User: The target is the DNA-binding protein HBsu from the Bacillus cereus group.

Target sequence: MTKKDLLVRVCEKTGISKKEAKMIVEATFESITDMVTEGNKLTIVNFGVFEKKKRSRKKGTHPITGEDIFIPEKYVANFRPGEMLKKKINK

Starting binder: MSKKAVKILFHIGFLQFLVALTAFEDNKKGIISKKMLRKSINAALNVLKKAQKEANKAGASDTMKSLLKRMINKTEDLKKAS

A model of the two together, with the target as the first chain:
């Protein structure tokens, strides 16, 4: 399945032209990217939540010195499926 | 809000609209409950109507305003048919 297949499905559901679907769908992914990278949670009801999450700093003890050591925190992109999507998968 | 923010709100509304269209068909097939369908319809209307209000205030393009009106009307039709 490719982006082309997605655009065909969007056209079938909405009745918009392929040119319109391509423009709107591409701009929609750009908008999701903007919101998530800016730190916003984006909730699409009954589909899911897009978010930027911070991976927690991990703390350990250096085996020789006894000093605290840690793995640096970083950001990851995350998607949490909504109730409708979860239900449809297991139908 | 800014024209950029209005465009983002428009695209979120488009996603909620697609989810509502899908929910309507899934409910007809008995895959999802009427409660889930109504939740999807109401979410789409809320975002689309907010996007329409903000698009009008920001002087958004006639194309965006027309698409918003069409999606709202279609979503209202789904609500009446559900």
């Amino acid at each position: 399945m490719t982006k082309k297949d997605l655009l065909v499905r969007v056209c079938e559901k909405t009745g918009i032209s392929k040119k319109e679907a391509k423009m709107i769908v591409e701009a929609t992914f750009e908008s999701i990217t903007d919101m998530v990278t800016e730190g916003n949670k984006l909730t699409i009801v009954n589909f899911g939540v897009f978010e930027k999450k911070k991976r927690s700093r991990k703390k350990g003890t250096h085996p020789i010195t006894g000093e605290d050591i840690f793995i640096p925190e970083k950001y990851v992109a995350n998607f949490r499926p909504g109730e409708m999507l979860k239900k449809k998968i297991n139908k | 809000m800014s024209k950029k923010a209005v465009k983002i709100l428009f695209h979120i509304g488009f996603l909620q609209f697609l989810v509502a269209l899908t929910a309507f068909e899934d409910n007809k097939k008995g895959i999802i409950s009427k409660k889930m369908l109504r939740k999807s319809i109401n979410a789409a209307l809320n975002v689309l109507k907010k996007a329409q209000k903000e698009a009008n205030k920001a002087g958004a393009s006639d194309t965006m305003k027309s698409l918003l009106k069409r999606m709202i009307n279609k979503t209202e039709d789904l609500k009446k048919a559900s």

Advisor: All structures and outcomes here are computed predictions that have not been tested experimentally.

User: If the binder carried I8L, would its binding get stronger?

Advisor: No, predicted binding stays about the same. Leucine rests against target M35 as isoleucine does, a like-for-like hydrophobic swap in the binder's first helix. Nearby, binder H11 moves its hydrogen bond from target S31 to T28. The starting binder remains the working design.

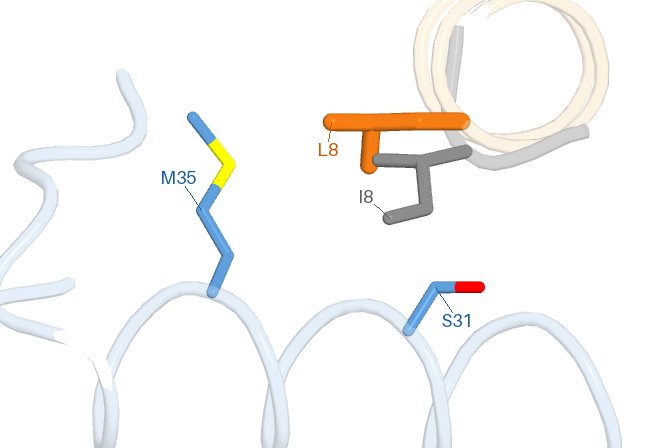
I8L beside target S31 and M35, with the old side chain gray, the new one orange and target residues blue. Here and below, any dashes link polar atoms that lie close in one sampled model; the text goes by what most predictions agree on, which may be fewer bonds.

User: Is the S40N variant predicted to strengthen or weaken binding?

Advisor: It is predicted to weaken it greatly. S40, in the binder's second helix, hydrogen-bonds to N46 in a target loop. With asparagine, no reliable binding arrangement emerges. The longer amide may not fit where a short hydroxyl side chain does.

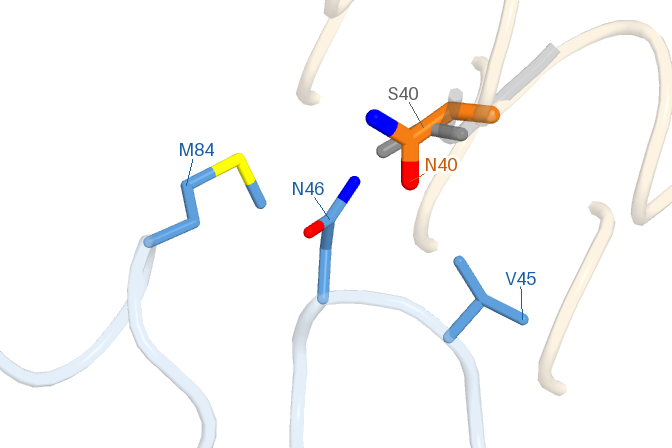
S40N with target V45, N46 and M84.

User: Is binding better after N42D, or not?

Advisor: Not better; it is essentially unchanged in the prediction. Neither residue at this second-helix position makes a lasting contact with the target, so the added charge probably matters little. Binder L21 picks up target T14, but the mutation is not kept.

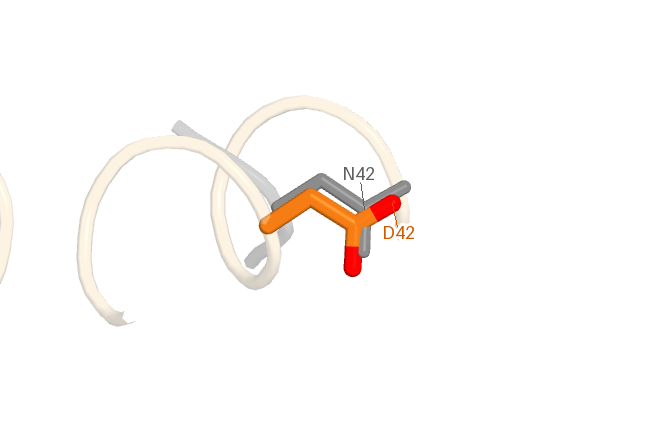
N42D, with no target residue close enough to draw.

User: If H11Q+Q16Y were the only difference from the working design, would binding remain the same?

Advisor: No, predicted binding falls sharply. Binder H11 lies against target A27, T28 and S31, hydrogen-bonding to S31, while binder Q16 lies along target I44 and V45 and bonds to the V45 backbone. The variant has no dependable pose. Tyrosine may be unable to replace that backbone bond, but the two mutations' effects cannot be separated.

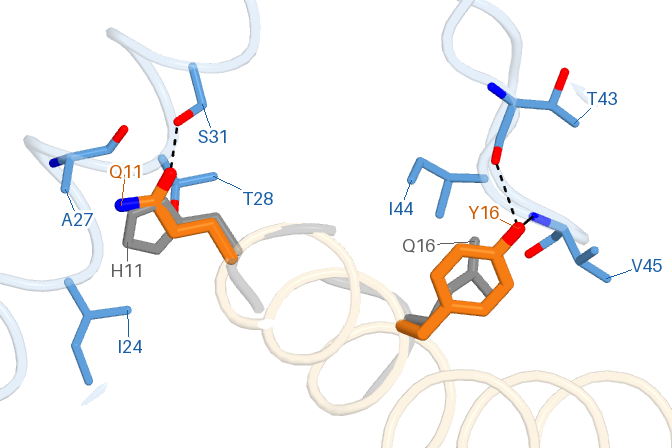
H11Q+Q16Y with target residues including A27, T28, S31, I44 and V45.

User: Does F10W tend to improve or spoil binding?

Advisor: It improves predicted binding. F10, in the first helix, has no consistent target contact, whereas tryptophan reaches I24 on a target helix. The larger ring plausibly buries more hydrophobic surface, outweighing binder H11's lost contact and hydrogen bond with target S31. This variant becomes the working design.

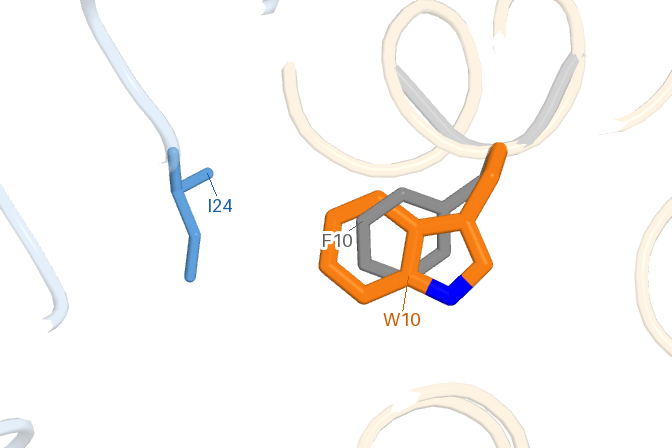
F10W beside target I24.

User: Would adding V19T make binding stronger?

Advisor: No, it is predicted to weaken instead. Binder V19 sits against target F47. Threonine has a similar shape but only grazes that ring and its surroundings, and binder A23 loses target M84. A hydroxyl in place of a methyl may suit this hydrophobic patch less well here, so valine stays.

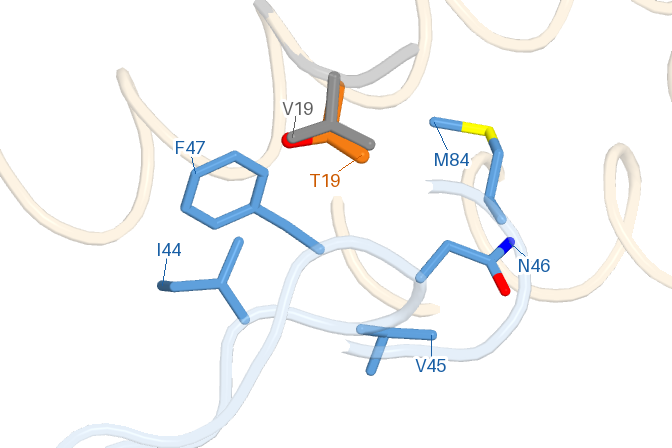
V19T with target I44, V45, N46, F47 and M84.

User: Is A23F expected to strengthen or weaken binding?

Advisor: It is expected to weaken it severely. A23, further along the first helix, nestles against target M84, and with phenylalanine the complex has no convincing pose. There is probably too little room for a ring.

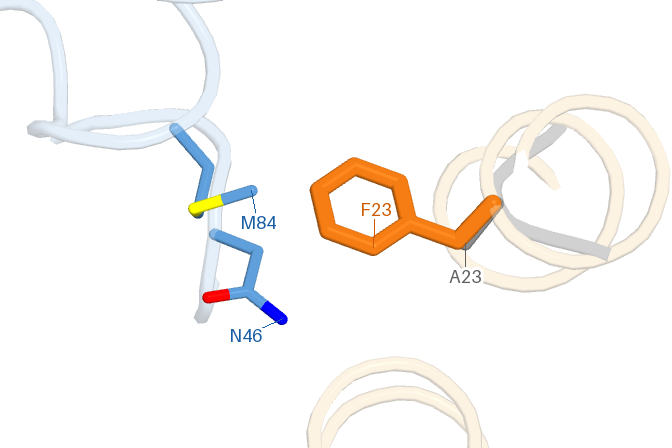
A23F with target N46 and M84.

User: Is binding better after K39E+S40T, or not?

Advisor: Better, yes, in the prediction. Binder position 39 trades lysine's contact with target V45 for a glutamate hydrogen bond to target N46. T40 preserves serine's bond to N46, and binder M36 now packs against that residue too. The gain may come from engaging N46 more fully, though neither mutation can be credited alone. Both join F10W in the working design.

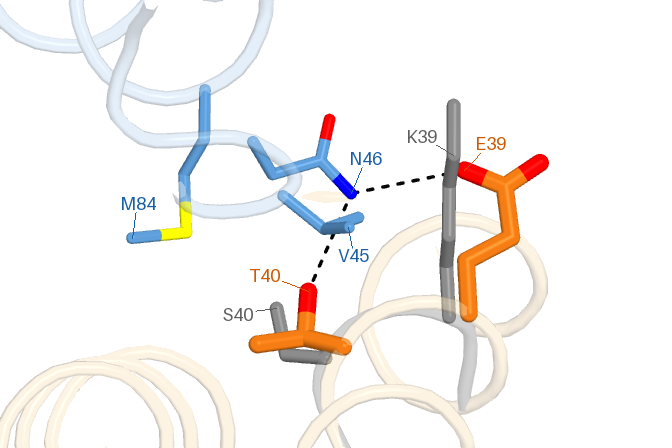
K39E+S40T with target V45, N46 and M84.

User: If H11A were the only difference from the working design, would binding remain the same?

Advisor: No, predicted binding increases. Histidine touches target I24, A27 and T28, while alanine keeps only T28. However, binder K4 now meets target D34, and binder K7 meets target A27 and forms a salt bridge with E30. A smaller side chain may let this end of the helix settle closer, despite binder L15 and L21 losing target I32 and K13, respectively. H11A is carried forward.

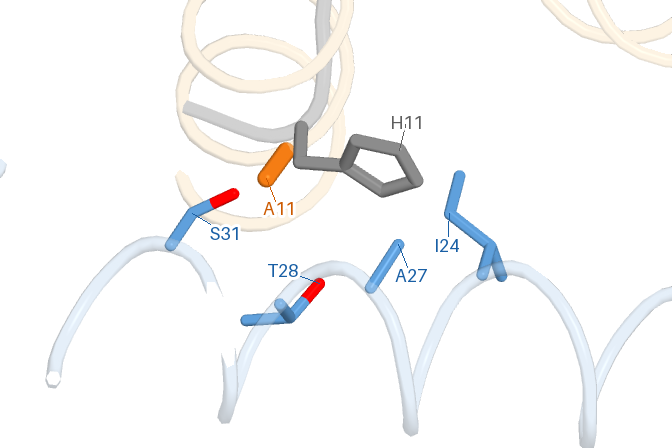
H11A with target I24, A27, T28 and S31.

User: Does L15R+V19I tend to improve or spoil binding?

Advisor: It badly spoils predicted binding. Binder L15 packs against target T28 and I44, and binder V19 against target F47 and M84, but the variant finds no reliable placement. Burying a charged arginine in this largely nonpolar area is the likelier problem, although isoleucine's extra bulk could contribute.

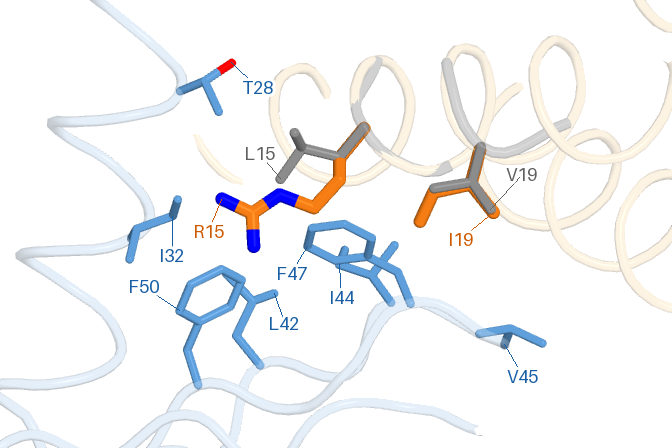
L15R+V19I overlaid on the working design's pose, with target residues including T28, I32, I44 and F47.

User: If the binder carried A23P, would binding get stronger?

Advisor: No, the prediction is weaker binding. Proline only brushes target M84, where alanine makes firm contact, and binder V19 and T22 lose M84 too. New contacts with target I32, K13 and K88 do not compensate. Proline lacks the backbone NH that a helix relies on, so it may distort this stretch. Alanine stays.

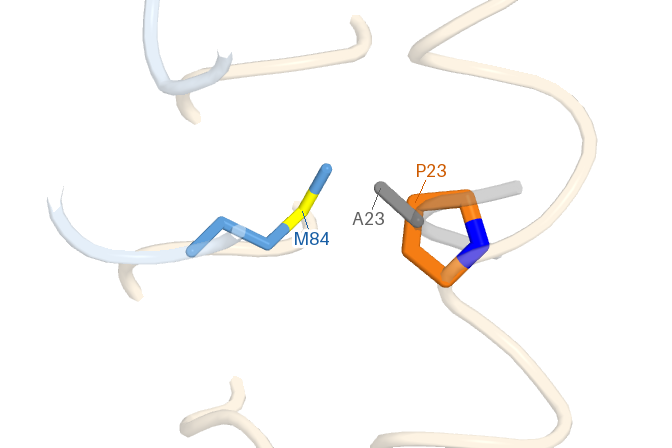
A23P beside target M84.

User: Is D26A predicted to strengthen or weaken binding?

Advisor: Neither; predicted binding stays about the same. Alanine gives up binder D26's salt bridge with target K88, and the binder's contacts with target M84 and D34 thin out. Meanwhile binder I31 gains target K87 and K88, and binder L15 regains target I32, which may offset the losses. The working design keeps D26.

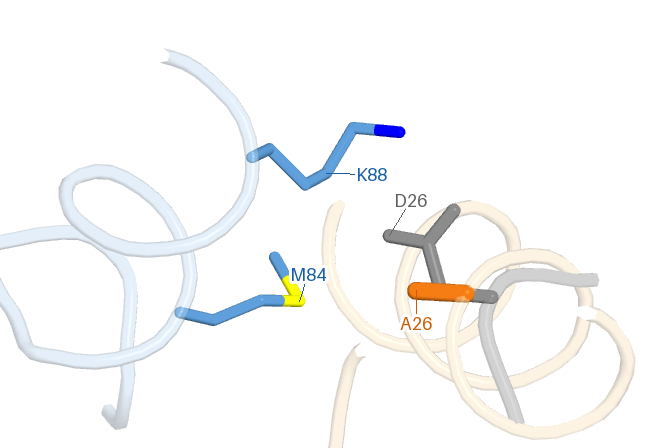
D26A with target M84 and K88.

User: Is binding better after A11S, or not?

Advisor: Not better; the prediction is about level. Serine keeps alanine's contact with target T28 and adds hydrogen bonds to target S31 and the A27 backbone. Those bonds may only repay the cost of taking a hydroxyl out of water, and smallness seems to matter more here. A11 stays.

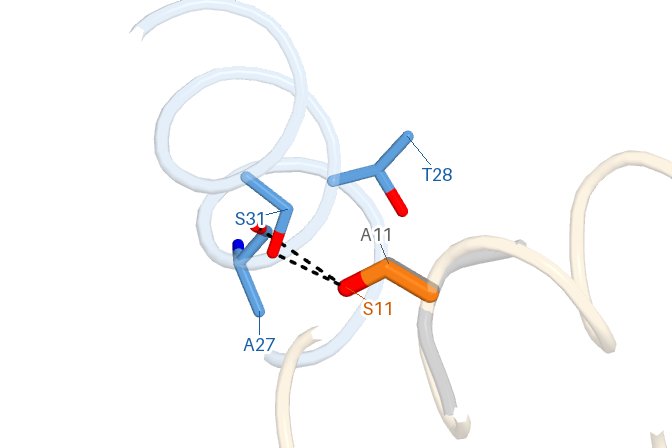
A11S with target A27, T28 and S31.

User: If V19T were the only change to the current working design, would binding remain the same?

Advisor: Yes, it is predicted to remain about the same. Threonine loses target F47 but holds on to M84, while binder W10 loses target M23. The retained M84 contact, or the mutations adopted since, may cushion a change that was costly earlier. Valine stays.

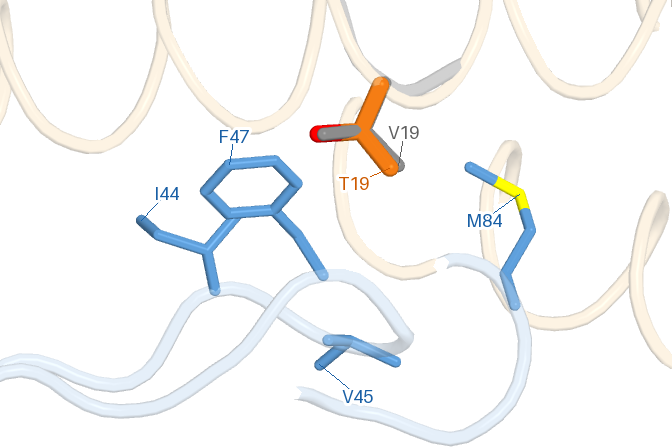
V19T with target I44, V45, F47 and M84.

User: Does I12K tend to improve or spoil binding?

Advisor: It seems to do neither in the prediction. Lysine lies against L42 on a target strand, as isoleucine does, though binder W10 loses target M23. Lysine's carbon chain probably supplies the packing while its charge stays in water. The working design is unchanged.

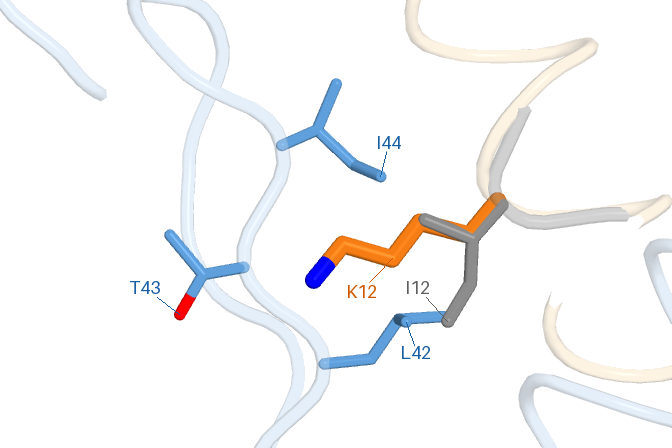
I12K with target L42, T43 and I44.

User: Would I8S make binding stronger?

Advisor: No, computed binding stays about the same. Isoleucine packs against target S31 and M35, whereas serine hydrogen-bonds to S31, and binder I12 takes over the M35 contact. That cover from a neighbor may explain the tolerance. I8 stays.

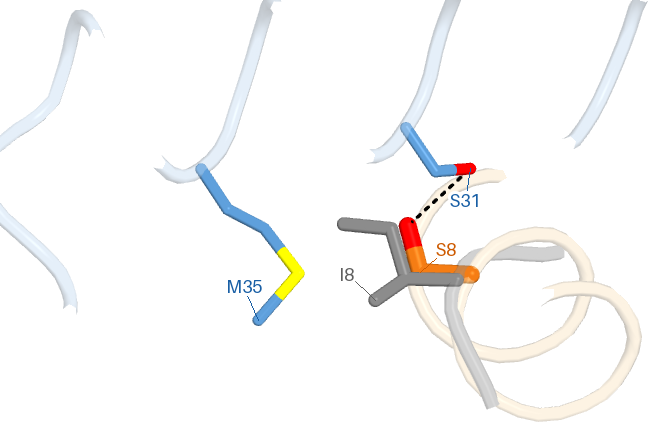
I8S with target S31 and M35.

User: Is I31Y predicted to strengthen or weaken binding?

Advisor: Neither; the prediction hardly moves. I31, in a binder loop, only skims target K87 and K88. Tyrosine reaches target K91, and binder L21 regains target K13. Contacts with flexible surface lysines probably add little, and the mutation is not kept.

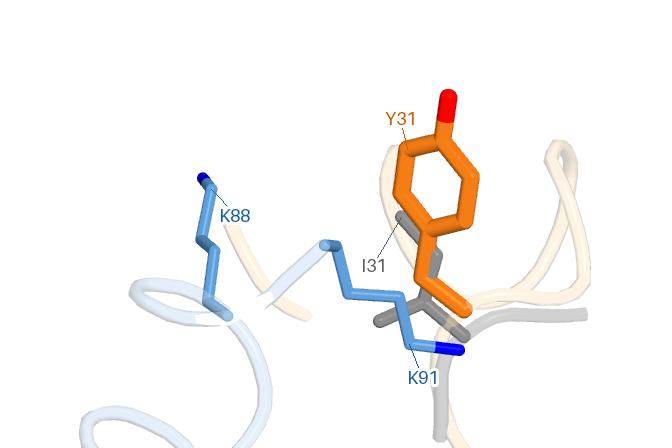
I31Y with target K88 and K91.

User: Which design is best overall, and what does this target want from a binder?

Advisor: The best is the working design with F10W+H11A+K39E+S40T, predicted to bind far better than the starting binder, with a confidently modelled interface.

Final binder: MSKKAVKILWAIGFLQFLVALTAFEDNKKGIISKKMLRETINAALNVLKKAQKEANKAGASDTMKSLLKRMINKTEDLKKAS

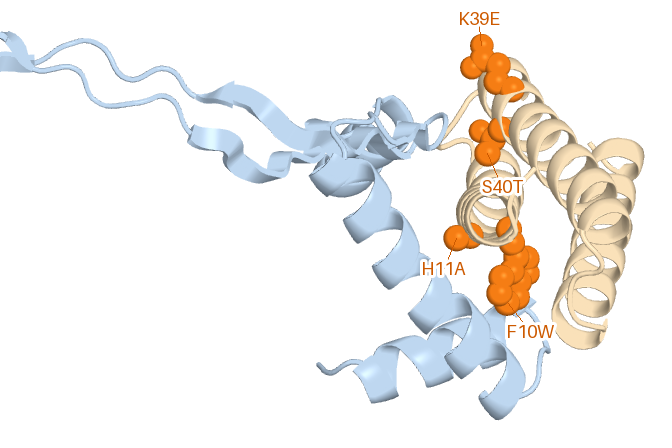
The whole final complex, with the target pale blue, the binder pale orange and side chains that differ from the start as orange spheres.

The predictions favor a largely hydrophobic face on the binder's first helix. Position 10 suits a large aromatic, with tryptophan covering target M23, I24 and A27, while position 11 suits a small alanine or serine against target T28. Binder F14 contacts target V10, I24 and V25, and binder L15 and V19 cover target I44 and F47. Position 23 favors alanine against target M84.

Among polar contacts, the predictions favor a short hydroxyl side chain at binder position 40 bonding to target N46, best as T40 together with E39. Binder Q16 keeps its bond to the target V45 backbone. Binder K4, K7, D26 and R70 form salt bridges with target E38, E30, K88 and E20, respectively, although the D26 bridge appears dispensable. Binder positions 8, 12, 31 and 42 tolerate the substitutions tried without gaining from them.

The predictions argue against phenylalanine or proline at binder position 23, asparagine at 40, and the pairs H11Q+Q16Y and L15R+V19I. Valine is the safer choice at 19, where threonine is at best neutral.